Reading the interface between a nanobody and a RelE/StbE toxin

The target was a RelE/StbE family addiction module toxin from Pseudomonadota: MLVIEWTVHALTDVDNIIDFIFDDNPNAAFEMDLLIHDSVQHLAALPYIGRKGRVENTREYVIHPNYLIIYEIALNHLRILSVLHVRKEYP

The starting binder was a nanobody of 116 residues: QLQLVESGGGLVQAGGSLRLSCTASGSTRRMGWFRQGPGKEREFVAVINVRSGKTYYVDSVKGRFTISRDNAKNTLYLQMNSLKSEDTAVYYCAAVAPEDYSELYWGKGTRVTVSS

Computed backbone of the complex, before any changes:
Amino acid sequence: MLVIEWTVHALTDVDNIIDFIFDDNPNAAFEMDLLIHDSVQHLAALPYIGRKGRVENTREYVIHPNYLIIYEIALNHLRILSVLHVRKEYP
Amino acid sequence: QLQLVESGGGLVQAGGSLRLSCTASGSTRRMGWFRQGPGKEREFVAVINVRSGKTYYVDSVKGRFTISRDNAKNTLYLQMNSLKSEDTAVYYCAAVAPEDYSELYWGKGTRVTVSS
Repeated sequence: MLVIEWTVHALTDVDNIIDFIFDDNPNAAFEMDLLIHDSVQHLAALPYIGRKGRVENTREYVIHPNYLIIYEIALNHLRILSVLHVRKEYP
Repeated sequence: QLQLVESGGGLVQAGGSLRLSCTASGSTRRMGWFRQGPGKEREFVAVINVRSGKTYYVDSVKGRFTISRDNAKNTLYLQMNSLKSEDTAVYYCAAVAPEDYSELYWGKGTRVTVSS
């Protein structure tokens, strides 16, 4: 199981997503918070289940019909780079 | 498992104030308050993001209730001012923990009764 490293950018992404959901549905906001973090734990155990990302040395894992995680595997770490809406263009 | 212990409930006259506390047995990333009035479903009251300090409130309590946290004590507060009879409820602390990502943790609740 890899050591999870959250980037500041990814933590900010999560905050923005959850705050957006809180405005409409607080219970769904709590559920999404749990889903995101549970998904990162799953990735730490099985880091290659995501597909190759659009940026070299990155991978994507879809956690919800609307959201995905962008991450990289580096040495013994799982580095969480972004949490994005699936329709958002990146890099 | 994360344990949450609420305190500070009681009987208070309408227009009065009360401060609720919730002590967590470990680290949290998001904490909040829900409440359940007689014959009603549990409803969201307020939440704080532990990392950013950002807060959200249900419309019915905005301007009257303030959520805050003492990081050193792992303690969440709800300052309730200008209390109304419709605020009568059992107030529950809720939290998400960094170690257990599969569930939202709940306290046992503390009763608040607002009398006229």

The site was a helical surface of the toxin, with hydrophobic residues such as I18, F22, F30 and L34 lying among the acidic D15, D19, D23, D33 and D38. At the start, the binder's R29, R30, R51 and K54 formed salt bridges to this surface, while its F34, F44, V47 and L104 gathered around the two phenylalanines. Residues are numbered sequentially along each chain, not by an antibody scheme.

Each step made one or two substitutions in the best design so far. All structures and effects on binding were computed, not measured in experiments.

Consider first R29→Y with R51→L, which was predicted to worsen binding greatly. The binder's R29 had formed a salt bridge with target D33 and a hydrogen bond to H37, while R51 had paired with target D15 and rested against L11. The variant could not be placed reliably on the toxin. Losing two positive charges opposite an acidic surface was a likely cause, and the starting design stayed.

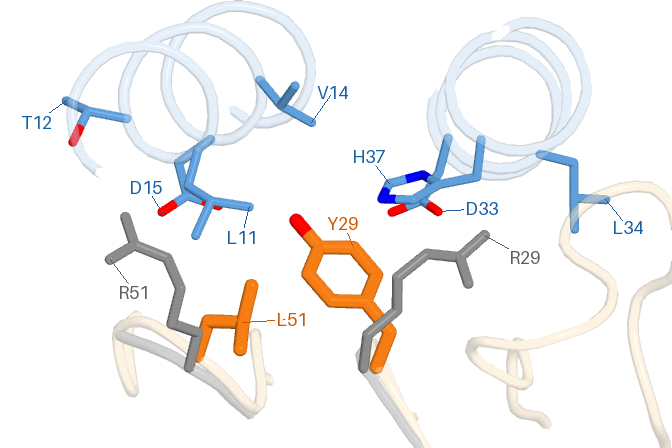
R29→Y and R51→L laid onto the earlier pose near target L11, D15, D33 and H37, with old side chains in gray, new ones in orange and target residues in blue. Here and below, any dashes link polar atoms that lie close in one sampled model; the discussion ignores those that don't recur across predictions.

For predicted binding, the second step, V47→M with Y101→V, was harmful. Methionine met target F22 and F30 just as valine had. At binder position 101, valine still touched target H37, D38 and Q41, but lacked tyrosine's hydrogen bond to Q41. That loss or crowding by methionine may have outweighed the contacts gained elsewhere, and neither substitution was kept.

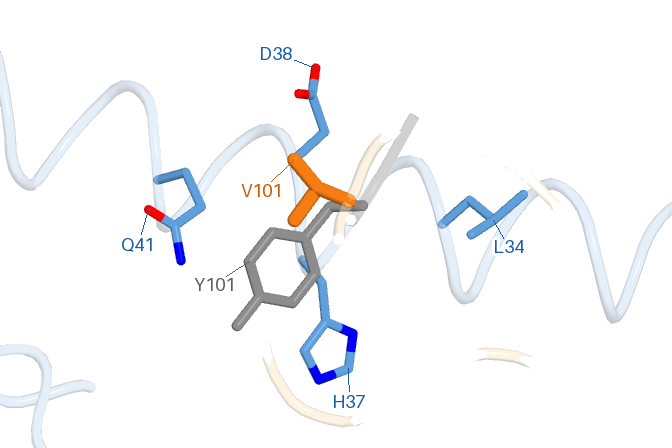
Y101→V beside target L34, H37, D38 and Q41.

Next came the variant with S52→T and V96→L, whose modelled binding was stronger than that of the best design so far. Threonine, like serine, only grazed target D15. Valine had touched only target L34, but the longer leucine reached F30 and D33 too. The binder's F44 also gained contact with F30, though Y101 lost its hydrogen bond to target Q41. Fuller hydrophobic packing was a plausible explanation, but neither substitution was tested alone. Both were carried forward.

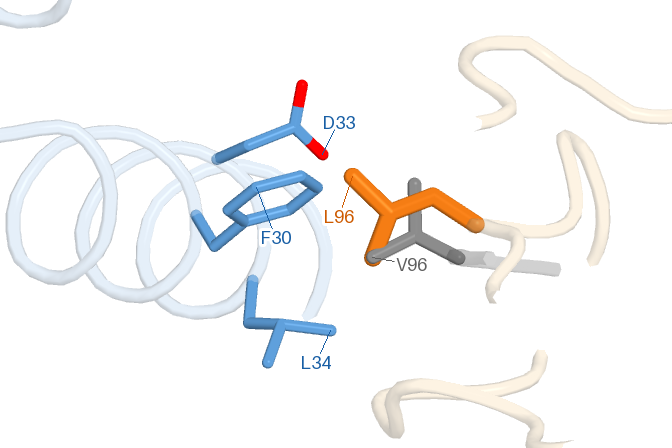
V96→L beside target F30, D33 and L34.

The variant with R30→Y and Y56→R was predicted to be a worse binder than the best design so far. The binder's R30 had formed salt bridges with target D15, D19 and D33, whereas tyrosine merely lay against I18 and F30. Arginine at binder position 56 traded a hydrogen bond to the backbone of target D19 for salt bridges with D19 and D23. Charge at one position apparently could not replace charge at another, and the pair was dropped.

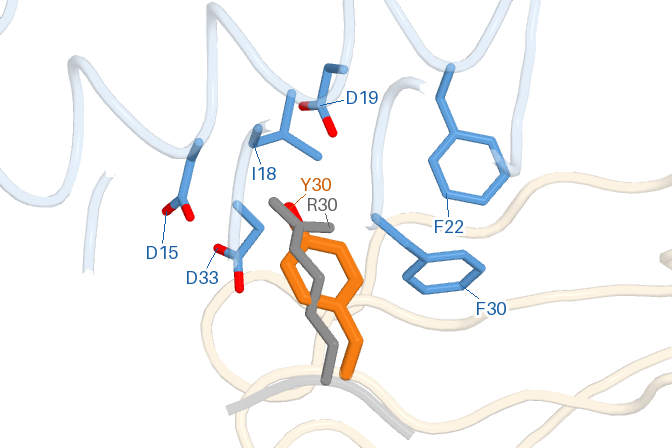
R30→Y among target D15, I18, D19, F22, F30 and D33.

Consider next R51→W with S102→G, which was computed to weaken binding sharply and was not kept. The binder's R51 had paired with target D15, and S102 had touched target D38. Tryptophan has no charge and glycine no side chain, so both contacts were at risk, but there was no dependable pose in which to check them.

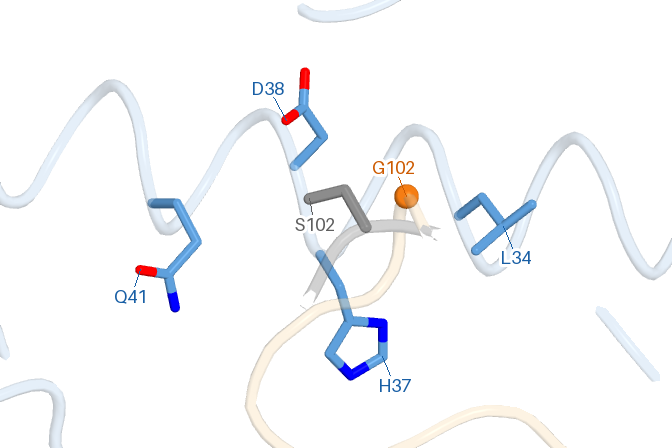
S102→G laid onto the earlier pose near target L34, H37, D38 and Q41.

For modelled binding, T52→Q with L104→N was very harmful. Glutamine only brushed target T12 and D15. The binder's L104 had leaned on target F30, but the polar asparagine left that ring and scarcely reached L34. Nearby, the binder's V47 lost target F30, and L96 lost target D33 and L34. The hydrophobic cluster seemed to loosen as a whole, and the pair was set aside.

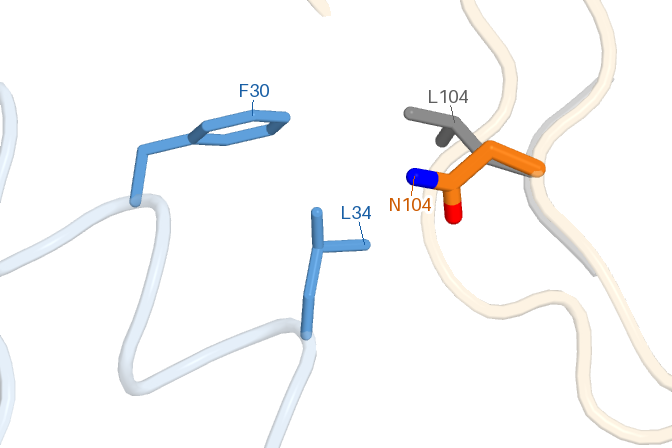
L104→N near target F30 and L34, with the old binder laid onto the new pose.

The seventh step tested L104→V alone, and its expected binding was weaker than that of the best design so far. Valine still touched target F30, but the binder's F44 no longer did. Hydrophobic character alone did not appear to be enough, perhaps because leucine's extra length helped seat the ring among its neighbors. Leucine stayed.

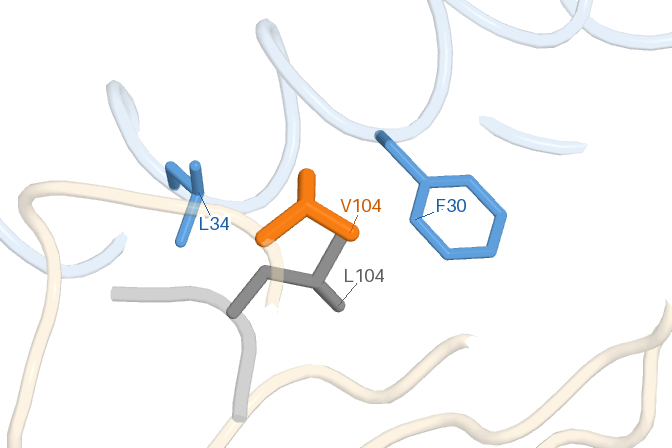
L104→V beside target F30 and L34.

With Y101→P, the nanobody was predicted to be a better binder than the best design so far. In that design the tyrosine had no consistent contact with the toxin, whereas proline settled against target H37, D38 and Q41. Proline's compact ring restricts the backbone, which may have held the binder's loop in a shape suited to the helix. The substitution was carried forward.

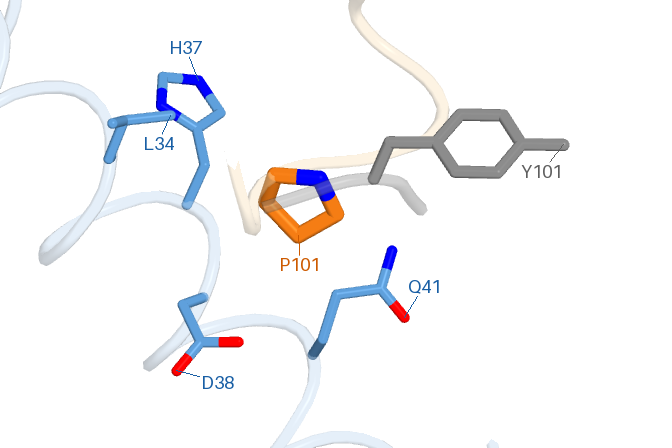
Y101→P beside target L34, H37, D38 and Q41.

Take Y56→L with L96→H, which was predicted to worsen binding greatly. The binder's Y56 had covered target D19 and F22 and hydrogen-bonded to the D19 backbone, while L96 had nestled against target F30, D33 and L34. No trustworthy pose emerged. Removing tyrosine's hydroxyl or putting a polar ring into a hydrophobic patch could each have hurt, and both changes were discarded.

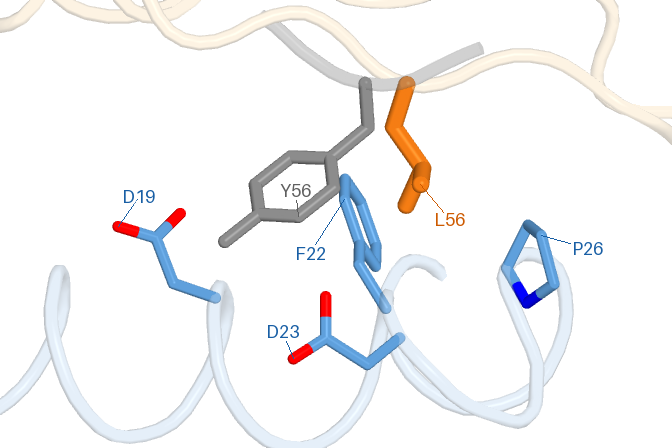
Y56→L with target D19, F22, D23 and P26.

For computed binding, R30→S with T52→H was severely damaging. The binder's R30 had bridged to target D15 and D19 while lying along I18 and F22, and T52 had hardly met the toxin. The variant's placement was uncertain. A short, neutral serine could probably do neither of arginine's jobs, although histidine may have added to the cost. Neither was kept.

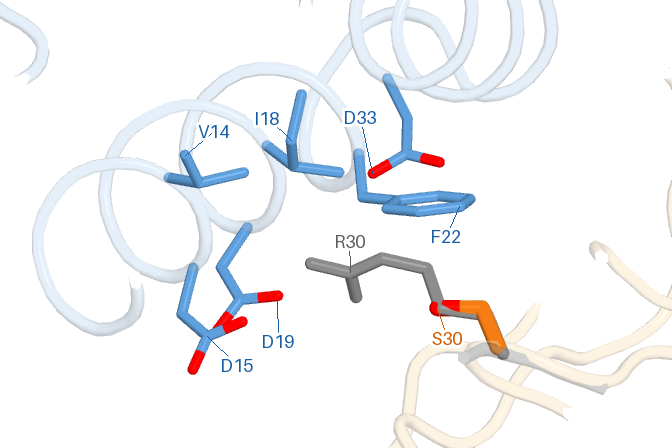
R30→S laid onto the earlier pose near target D15, I18, D19, F22 and D33.

The next variant carried R51→D and Y56→H, and its predicted binding was weaker than that of the best design so far. Aspartate lost arginine's contacts with target L11 and D15, bringing a negative charge to an acidic region. Histidine stayed against target D19 and F22 and hydrogen-bonded to D19 and D23. Those bonds may have cushioned the loss, but the pair was not adopted.

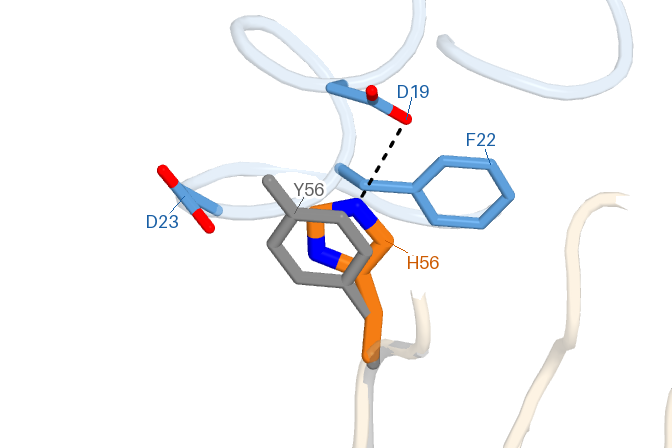
Y56→H beside target D19, F22 and D23.

The R51→K variant was modelled as a far worse binder than the best design so far. Lysine preserved the positive charge, yet held neither target L11 nor D15, and the binder's P101 also slipped from target D38. This suggested that shape mattered as well as charge, since arginine's broad, flat tip can offer a carboxylate paired hydrogen bonds. Arginine stayed.

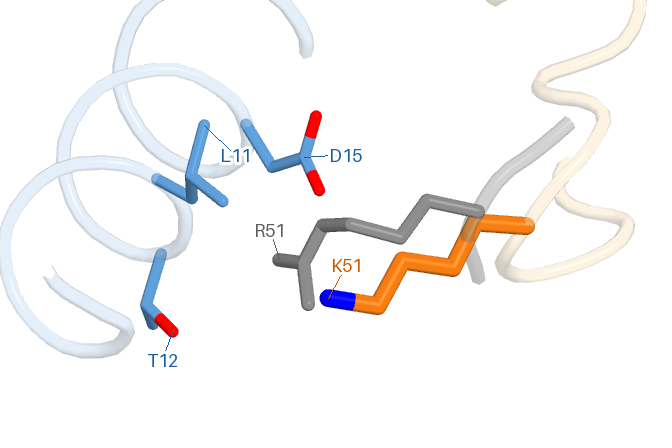
R51→K beside target L11, T12 and D15.

Consider R51→E, which was expected to weaken binding drastically and was rejected. Where arginine had formed a salt bridge with target D15, glutamate would presumably be repelled, though the complex was too uncertain to show this. Together with the lysine result, it pointed to a specific need for arginine.

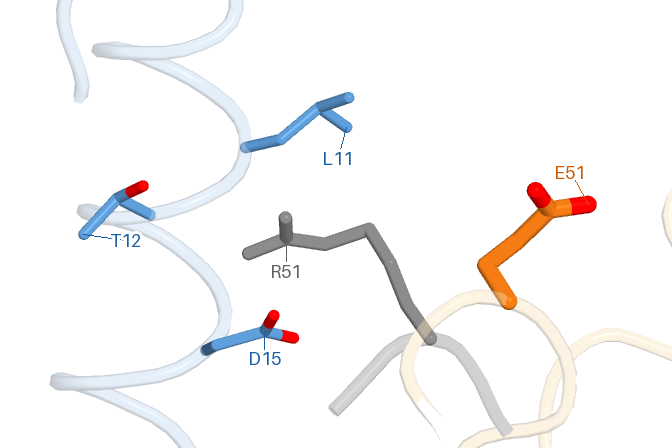
R51→E with target L11, T12 and D15.

For predicted binding, R29→H with L96→K was very harmful. The binder's R29 had paired with target D33 and lain against H37, and histidine is shorter and usually neutral. Lysine put a charge where leucine had met target F30 and L34. With no reliable pose, either change could have been responsible, and neither went forward.

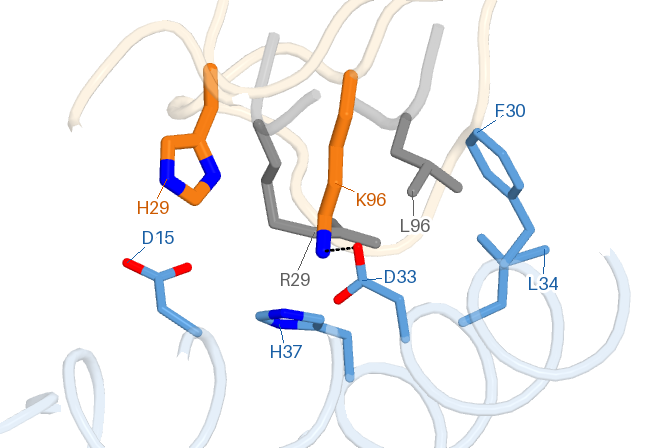
R29→H and L96→K with target D15, F30, D33, L34 and H37.

Then came R30→W with L96→R, whose computed binding was much weaker than that of the best design so far. Tryptophan gave up the salt bridges to target D15 and D19 and touched only F30. The new arginine reached target D33 and H37 but left F30 and L34. The pose shifted, with the binder's R29 switching from target D33 to D15. The new salt bridges apparently could not pay for the disrupted fit, and the pair was dropped.

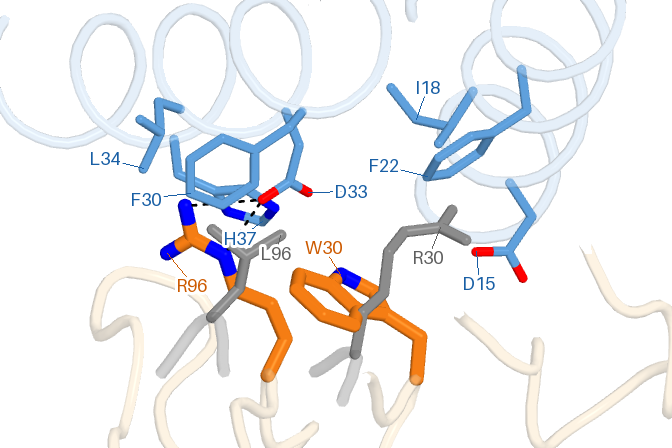
R30→W and L96→R among target D15, I18, F22, F30, D33, L34 and H37.

The variant with P98→V and E103→K was predicted to be a better binder than the best design so far, and both substitutions were kept. Neither residue at binder position 98 made lasting contact, and lysine, like glutamate, only skimmed target L34. Contact with target D38 passed from the binder's P101 to S102. These contacts did not explain the gain, although a more positive binder may have suited the acidic site.

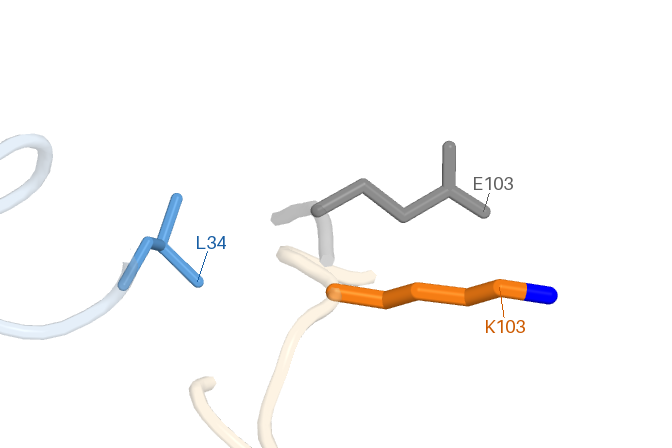
E103→K beside target L34.

That variant was the best overall, with predicted binding far better than at the start. It carried S52→T, V96→L, P98→V, Y101→P and E103→K: QLQLVESGGGLVQAGGSLRLSCTASGSTRRMGWFRQGPGKEREFVAVINVRTGKTYYVDSVKGRFTISRDNAKNTLYLQMNSLKSEDTAVYYCAALAVEDPSKLYWGKGTRVTVSS

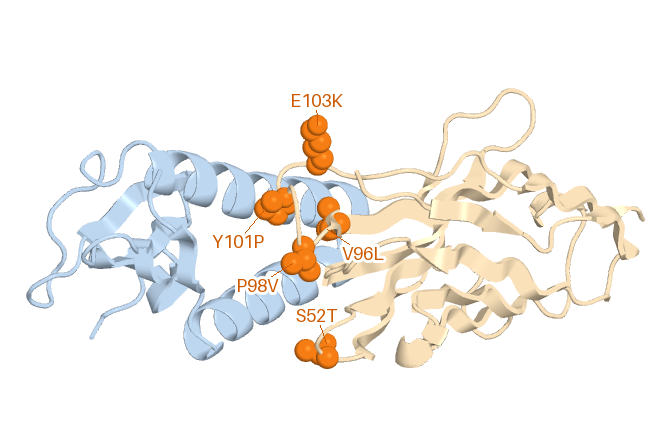
The final complex, with the target in pale blue, the binder in pale orange and side chains that differ from the start as orange spheres.

Taken together, the predictions favored a binder that met the toxin's aspartates with well-placed arginines. In the final model, the binder's R29 paired with target D33, R30 with target D15, D19 and D33, and R51 with target D15, which also took a hydrogen bond from the binder's N49. The evidence was cleanest for R51, since R29 and R30 were only changed alongside other residues.

They also favored a close hydrophobic fit around target F22, F30 and L34, supplied by the binder's F34, F44, V47, L96 and L104. On the flanks, the preferred binder had tyrosine at 56, combining packing with a hydrogen bond to the backbone of target D19, and a compact proline at 101 against target H37 and Q41. The changes to avoid, by these predictions, were replacing the interface arginines (even with lysine at 51), shortening the leucine at 104 and, judging from paired substitutions, putting polar or charged side chains at binder positions 96 and 104.